Scientist: What is the target, and where is its binding site?

Colleague: It is a cupin domain-containing protein from Myxococcia, possibly just one domain of it. The site spans several beta strands and neighbouring loops. None of the binders here has been made or assayed, so structures and outcomes alike are computed.

Scientist: The target sequence is: MTRPPPRPTIPTGDEFHVPGARVYAGPLGPAIHKRAEAMARVVYNAVHENRAFDEGDDRRGHGRDHATWVFSEEPGLEEGLFHGGLELMIDARLEPGAAIGLHRHVVTEEVYYVLEGQLSMTTVLADGREFRATLRPGDAHGVRLGEAHYGRAGAEGCRFLAVGFRSRGAGGR

The starting binder, a nanobody, is: QVQLQESGGGLVQAGGSLRLSCAVSGINVRNSITYWYRQAPGKQRELVAIIGRFGRTKYADSAKGRFTISRDNTKNTVYLQMDNLKPEDTAVYYCNARFFGPEYWGQGTQVTVSS

Folding the sequences together gives this model.
């Protein structure tokens, strides 16, 4: 049994692997199995950049996020792989001190599960109240429709699993 | 804040061409799934074309062979090239983008195709 290949640190342009459900039906048979080398890898700068905030503000977003796209369901393109509303699953690694900018969820909900390091998350509820938590390995964070959130990785970065899914009642159902 | 601004609409004769642009600020289009929709007077909004996070494209049957969706990551802009236009293509065209959960809409641009 082969080990997954090392993740590329910085993919360039369109050089990352082809994503999506078609890999699932390939040489591993009709079951949904996906090899790590078939997963798209992207380095995002200032993920969820929010230019309403100044450079250096965590709410603007800054630093790098090394994302491995474990699953990517793209509504309209690759519908029908699952019966549920899975939209994305990302193994994300934020570099030390990198920040996810403030953004609001309007069609999907999301959970994070921390694998390594620390992640400080601030959630803005629909009524405007804010709640902050520092998450360590094994802790989880979620965001619901109408809520916004932003976060910052600790001094050693943070690796976490993100799962995004369409909610019942989202416009696209 | 994230903004999507459509442009490039206008009046064109049947058989002509237009290129619509959806200029995006506040997110990278490379990271989004971008859709073009259109809505003709008295009709439901309908999907025209999609470009995915990783460059795959898909078209409505009415657009296949005539329309091409593309993305320029350096200009942070998504395009809809519309060739061999027909009067039934007359509509307001909207771009829509999804980015890690959020969804954004543009204001729309009018396309009118005269016979």
């Amino acid at each position: 049994m082969t080990r997954p290949p090392p993740r590329p640190t910085i993919p360039t342009g369109d050089e990352f692997h082809v994503p999506g459900a078609r890999v699932y039906a390939g040489p591993l048979g009709p079951a949904i199995h996906k090899r790590a080398e078939a997963m798209a890898r992207v380095v995002y700068n200032a993920v969820h950049e929010n230019r309403a905030f100044d450079e250096g503000d965590d709410r603007r977003g800054h630093g790098r996020d090394h994302a491995t796209w474990v699953f990517s369901e793209e509504p309209g393109l690759e519908e029908g792989l699952f019966h549920g509303g899975l939209e994305l699953m990302i193994d994300a690694r934020l570099e030390p001190g990198a920040a996810i900018g403030l953004h609001r969820h309007v069609v999907t909900e999301e959970v994070y599960y921390v694998l390594e390091g620390q992640l400080s998350m601030t959630t803005v509820l629909a009524d405007g109240r804010e709640f902050r938590a520092t998450l360590r390995p094994g802790d989880a964070h979620g965001v619901r429709l109408g809520e916004a959130h932003y976060g910052r990785a600790g001094a050693e970065g943070c690796r976490f699993l993100a799962v995004g899914f369409r909610s019942r009642g989202a416009g696209g159902r | 804040q994230v903004q999507l601004q459509e442009s490039g609409g206008g009046l064109v004769q049947a058989g002509g061409s237009l290129r619509l642009s959806c200029a995006v600020s506040g997110i990278n289009v490379r990271n989004s799934i971008t859709y073009w929709y259109r809505q003709a007077p008295g009709k439901q909004r309908e999907l025209v074309a999609i470009i995915g996070r990783f460059g795959r494209t898909k078209y409505a049957d009415s657009a296949k062979g005539r329309f091409t969706i593309s993305r320029d990551n350096t200009k942070n802009t998504v395009y809809l090239q519309m060739d061999n236009l027909k009067p039934e293509d007359t509509a307001v065209y909207y771009c829509n983008a999804r980015f890690f959960g959020p969804e954004y809409w543009g204001q729309g641009t009018q396309v009118t195709v005269s016979s």

Numbering runs sequentially along each chain, not by an antibody scheme. Each variant is compared with the parent sequence, the best so far. Is predicted binding lower or higher with leucine in place of the binder's Gly101?

Colleague: Lower, so glycine stays. This mutation adds bulk to CDR3 and restricts its backbone, but neither the start nor the variant docks in a reliable position, so contacts cannot explain the result.

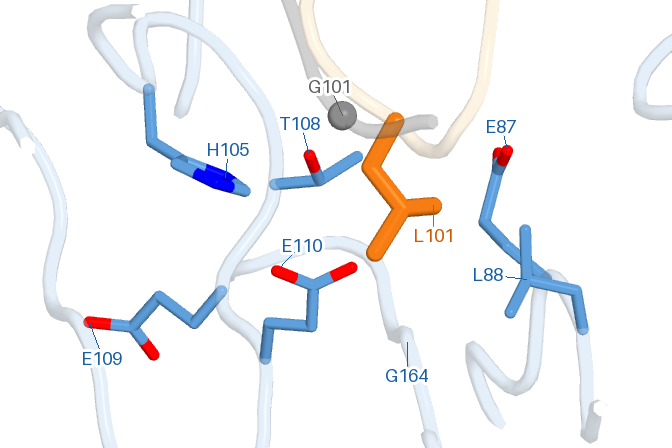
Leucine in place of Gly101, with the old residue gray, the new one orange and target residues, including Glu87, Leu88 and His105, blue. Dashes in these pictures mark polar contacts in a single prediction; the discussion ignores those that don't recur across predictions.

Scientist: Before I put serine in place of the binder's Gly52 on the order sheet, is it expected to hurt binding?

Colleague: Yes, predicted binding suffers, and the parent sequence stands. Serine adds only a small polar side chain to CDR2. The docking remains uncertain, so the cause is unclear.

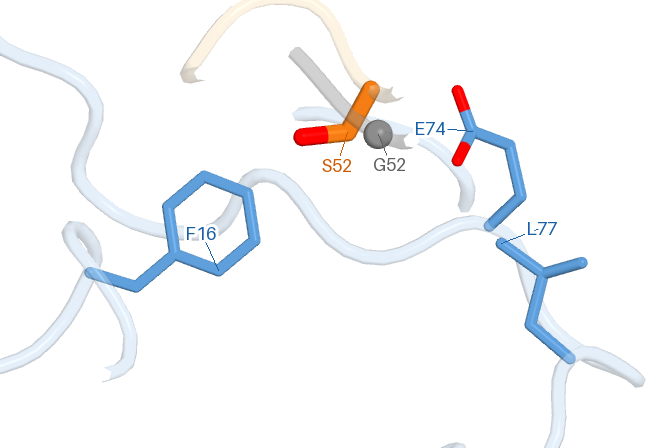
Serine in place of Gly52, with target Phe16, Glu74 and Leu77.

Scientist: Is complex formation predicted to be favoured or disfavoured by tyrosine in place of the binder's Arg30?

Colleague: Favoured, and this becomes the parent sequence. With arginine at this CDR1 position there is no dependable model of the complex. Tyrosine settles against the target's Phe16 and Tyr44, which suggests that this aromatic patch suits a ring better than a flexible, charged chain.

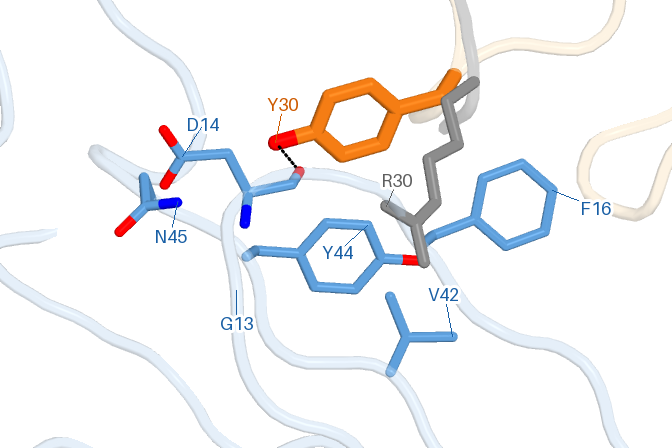
Tyrosine in place of Arg30, with target Phe16, Val42 and Tyr44.

Scientist: Does proline in place of the binder's Ile27 weaken the modelled interaction?

Colleague: No, it is predicted to tighten greatly, and proline is carried forward. Isoleucine in CDR1 only grazes the target's Glu49, whereas proline rests against the target's His48. The binder's Tyr30 also gains contact with the target's Val42. Proline restricts the backbone, so it may hold the loop in a shape that fits. The gain comes despite the binder's Arg98 now lying near another positive charge, the target's Arg166.

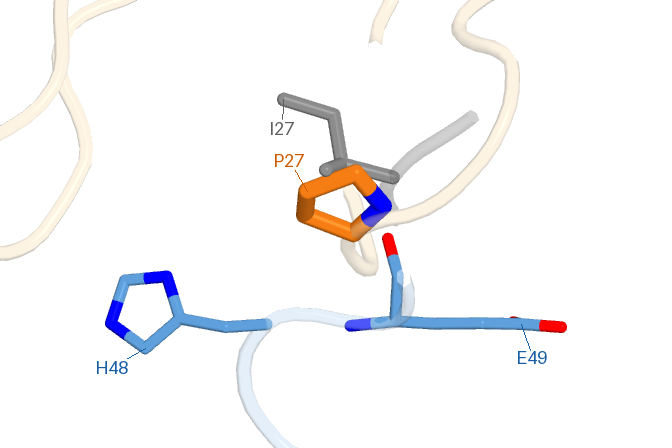
Proline in place of Ile27, with target His48 and Glu49.

Scientist: Is computed binding lower or higher with isoleucine in place of the binder's Phe100?

Colleague: Higher, so it joins Pro27 and Tyr30 in the parent sequence. Phenylalanine in CDR3 touches the target's Tyr44, His48, Trp69 and Leu88. Isoleucine keeps the hydrophobic contact with Trp69 and Leu88, and its backbone hydrogen-bonds to His48. Meanwhile the binder's Asn28 comes to lie against Tyr44, and its Asn31 hydrogen-bonds to that tyrosine. The smaller side chain probably leaves room for CDR1 to close in.

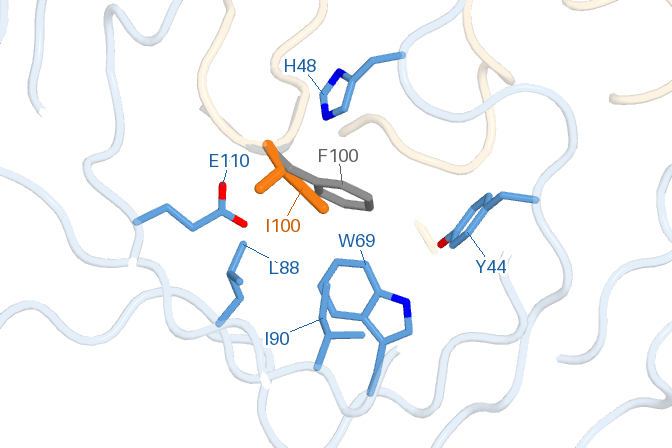
Isoleucine in place of Phe100, with target Tyr44, His48, Trp69 and Leu88.

Scientist: Before I order isoleucine back in place of the binder's Pro27, is it expected to hurt binding?

Colleague: Yes, predicted binding suffers badly, so proline stays. Contact with the target's His48 gives way to a glancing touch on Glu49. The binder's Asn28 and Asn31 lose their hold on the target's Tyr44, and its Tyr30 loses a hydrogen bond to the backbone of the target's Val43. Proline seems to support this whole stretch of CDR1.

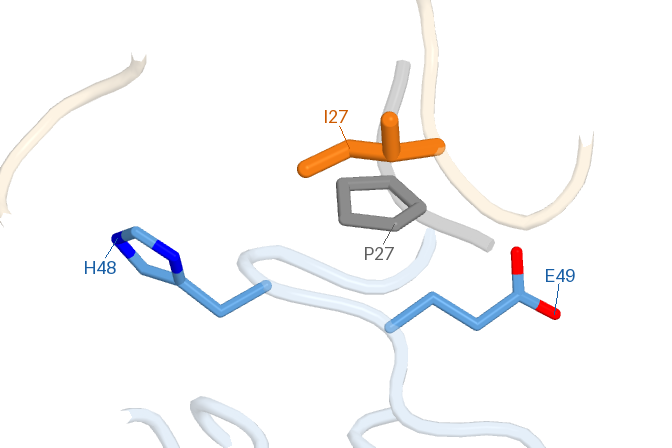
Isoleucine in place of Pro27, with target His48 and Glu49.

Scientist: Do the predictions favour or disfavour the complex with methionine in place of the binder's Phe99?

Colleague: They disfavour it, and phenylalanine stays. This CDR3 ring only brushes the target's His48, and methionine only brushes the target's Val107, so direct contacts explain little. However, the binder's Pro27 leaves His48, and its Asn28 and Asn31 lose contacts with the target's Tyr44. Perhaps the ring helps position the binder's own loops.

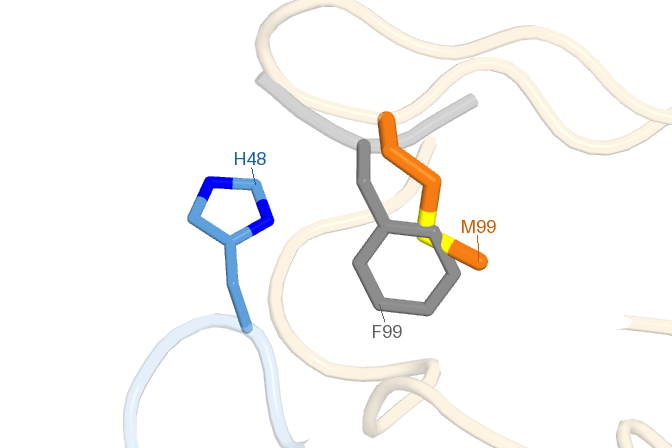
Methionine in place of Phe99, with target His48.

Scientist: Is histidine in place of the binder's Pro27 predicted to weaken the interaction?

Colleague: Yes, it weakens it, leaving the parent sequence unchanged. Histidine still lies against the target's His48, but the binder's Asn28 comes away from the target's Tyr44. The binder's Tyr30 loses the target's Val42 and trades its hydrogen bond to the Val43 backbone for one to the Asn45 backbone. Touching His48 is apparently not enough, and proline's backbone constraint probably matters too.

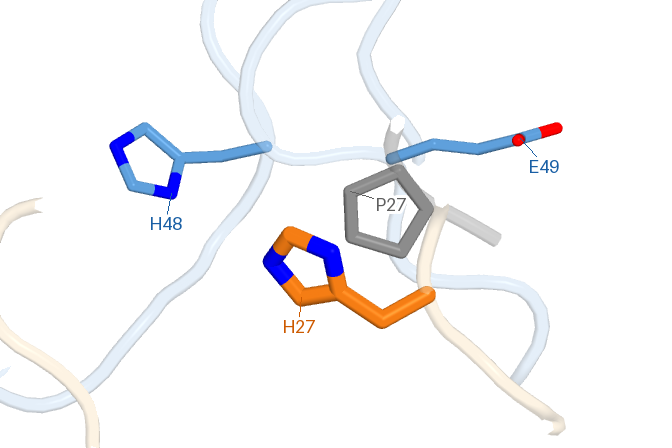
Histidine in place of Pro27, with target His48 and Glu49.

Scientist: Is predicted binding lower or higher with aspartate in place of the binder's Pro102?

Colleague: Much lower, so proline is retained. In CDR3 it nestles against the target's His48 and His103, while aspartate meets Val106 instead, a poor partner for a charge. The binder's Pro27 also loses His48, and its Asn28 loses both the target's Tyr44 and a hydrogen bond to the Asn45 backbone. Giving up the compact, rigid ring seems to unsettle both loops.

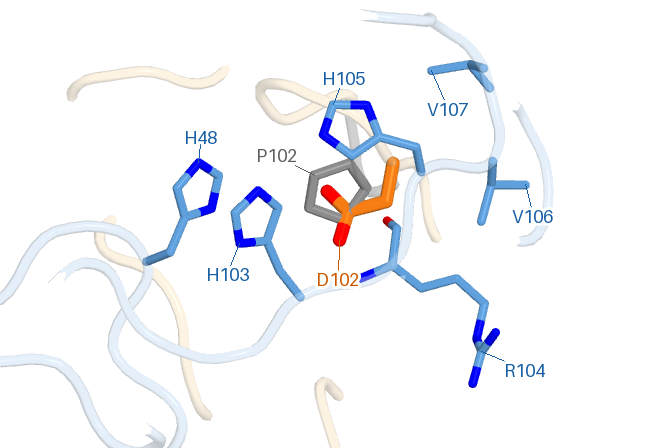
Aspartate in place of Pro102, with target His48, His103 and Val106.

Scientist: Before isoleucine in place of the binder's Phe99 goes on the order sheet, is it expected to hurt binding?

Colleague: Yes, predicted binding drops sharply, and we keep phenylalanine. Its light touch on the target's His48 disappears, isoleucine finds no lasting partner, and the nanobody shifts. The binder's Pro27 slides from His48 to Glu49, its Tyr30 loses the bond to the target's Val43 backbone, and its Phe54 leaves the target's Ser72. As with methionine, being hydrophobic does not appear to replace the ring's indirect support.

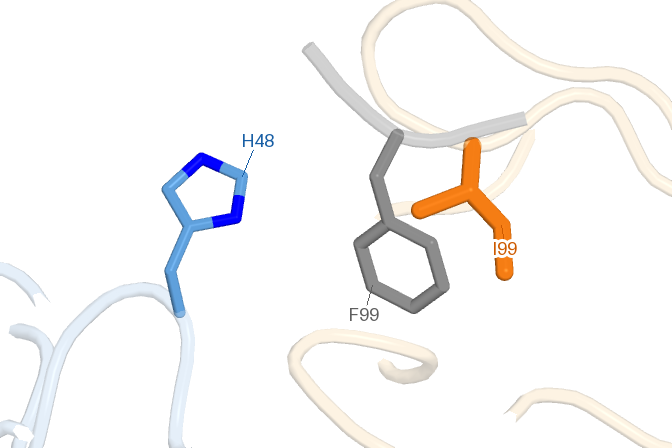
Isoleucine in place of Phe99, with target His48.

Scientist: Is the modelled complex favoured or disfavoured by serine in place of the binder's Gly101?

Colleague: Strongly disfavoured, so glycine remains. In the parent sequence it hydrogen-bonds, backbone to backbone, with the target's Val106 and Val107. Serine touches and bonds to the target's His105 and bonds to the Val106 backbone, but the Val107 link goes. The binder's Phe99 and Ile100 now press on the target's His48, while its Pro27 loses His48 and its Asn28 loses Tyr44 and Asn45. The new contacts seem not to repay the disturbance to the backbone pairing and CDR1.

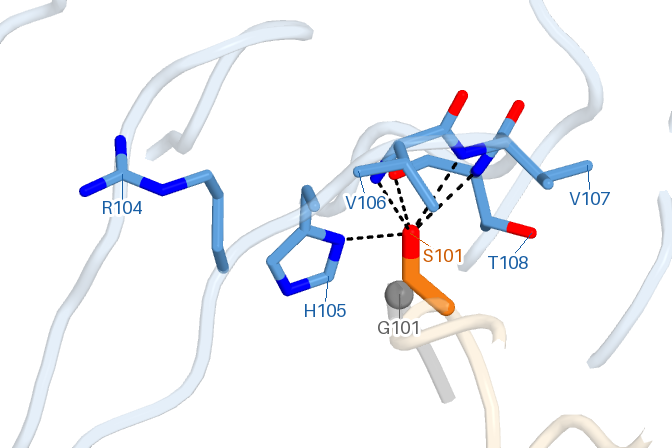
Serine in place of Gly101, with target His105, Val106 and Val107.

Scientist: Does arginine in place of the binder's Gly52 weaken the computed interaction?

Colleague: Yes, the predicted weakening is large, and the mutation is dropped. Glycine just skims the target's Glu74 and Leu77. Arginine could in principle pair with the glutamate, but the variant has no reliable docking position. Since serine also loses, I infer that this spot needs glycine's small size or backbone freedom.

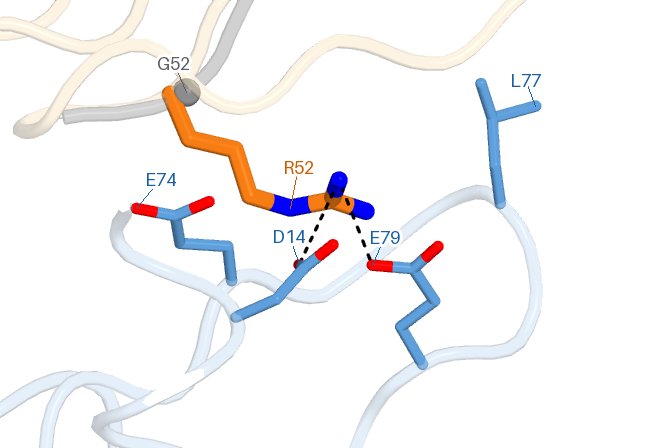
Arginine in place of Gly52, with target Glu74 and Leu77.

Scientist: Is expected binding lower or higher with isoleucine in place of the binder's Gly101?

Colleague: Far lower, and the parent sequence holds. Glycine's backbone pairing with the target's Val106 and Val107 gives way to a complex too uncertain to interpret. Leucine, serine and isoleucine all lose here, suggesting that the close backbone approach leaves little room for a side chain.

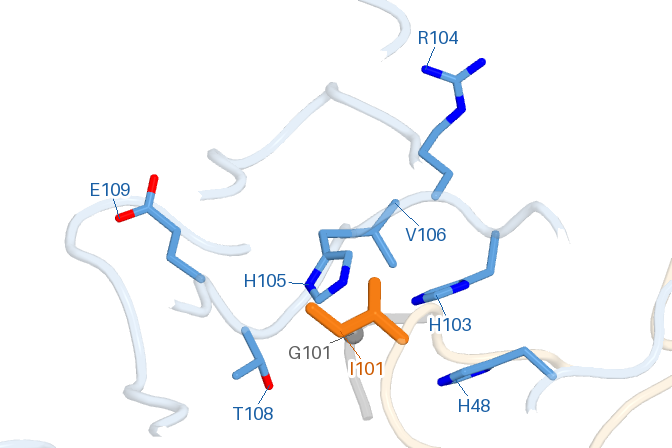
Isoleucine in place of Gly101, laid onto the parent's pose, with target His105, Val106 and Thr108.

Scientist: Before I order phenylalanine in place of the binder's Pro102, is it predicted to hurt binding?

Colleague: Yes, severely, so proline stays. Phenylalanine keeps the target's His103 and reaches Arg104, but gives up His48, and the nanobody moves. The binder's Phe54 gains the target's Phe16, while its Pro27 and Asn28 lose the same contacts as with aspartate. With a charged and an aromatic replacement both faring poorly, proline's shape is the likely requirement.

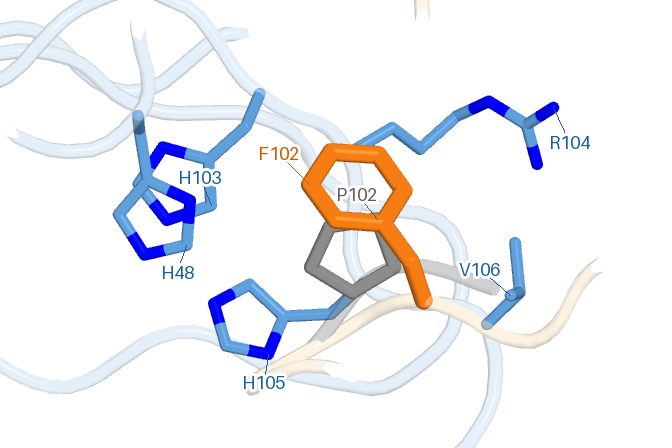
Phenylalanine in place of Pro102, with target His48, His103 and Arg104.

Scientist: Is complex formation predicted to be favoured or disfavoured by tryptophan in place of the binder's Ile100?

Colleague: Heavily disfavoured, and isoleucine is kept. Tryptophan retains the target's Trp69 and Leu88, hydrogen-bonds to His48, and spreads over Tyr44, Val47, His48 and Ile90. Yet the binder's Asn28 and Asn31 lose their contacts with Tyr44. Like phenylalanine, a large ring here probably competes with CDR1 for that tyrosine, so touching more of the target need not help.

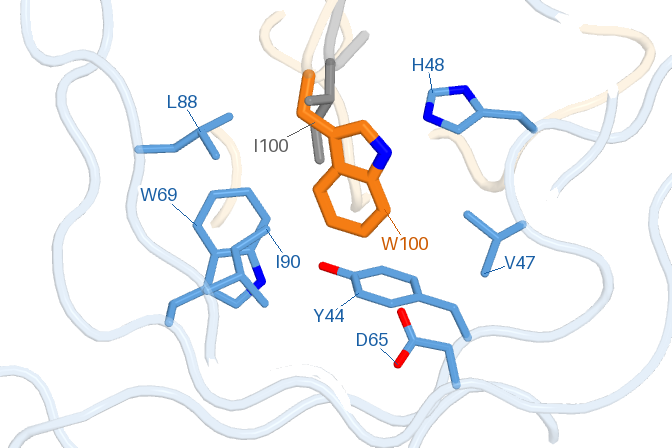
Tryptophan in place of Ile100, with target Tyr44, His48, Trp69 and Leu88.

Scientist: Which design is best overall?

Colleague: The one with Pro27, Tyr30 and Ile100. It is predicted to bind far better than the start, with a confidently modelled interface. Its sequence is: QVQLQESGGGLVQAGGSLRLSCAVSGPNVYNSITYWYRQAPGKQRELVAIIGRFGRTKYADSAKGRFTISRDNTKNTVYLQMDNLKPEDTAVYYCNARFIGPEYWGQGTQVTVSS

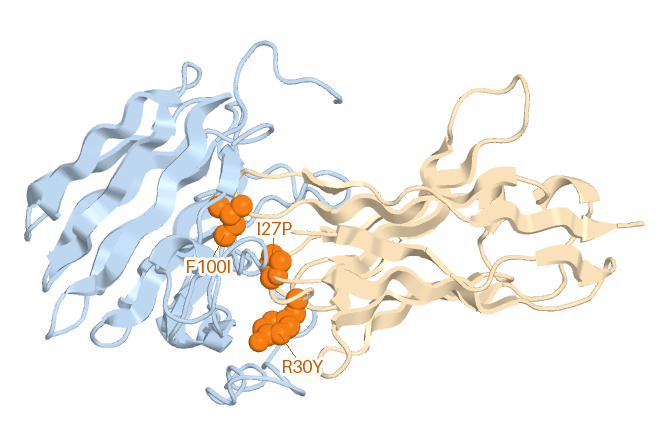
The final complex, with the target pale blue, the binder pale orange and side chains that differ from the start as orange spheres.

Scientist: What does this target want from a binder?

Colleague: In the binder's CDR1, the predictions favour rigid Pro27 against the target's His48, and aromatic Tyr30 against its Glu15, Val42 and Tyr44, with Asn28 and Asn31 free to reach Tyr44. In CDR3, they favour aromatic Phe99, a medium-sized hydrophobic Ile100 on the target's Trp69 and Leu88, Gly101 for backbone pairing, and Pro102 against the target's His48 and His103. In CDR2, they favour Gly52.

Other binder residues contribute contacts but are never varied. Arg98 forms a salt bridge with the target's Glu87, Arg53 and Phe54 lie against its Trp69, and Ile33, Tyr35, Ile50 and Lys58 line its loop from Glu74 to Leu77.

The predictions argue against side chains at binder positions 52 and 101, large rings at 100, and replacing Phe99 or either proline. Above all, they disfavour new local contacts that cost CDR1 its hold on the target's Tyr44 and His48.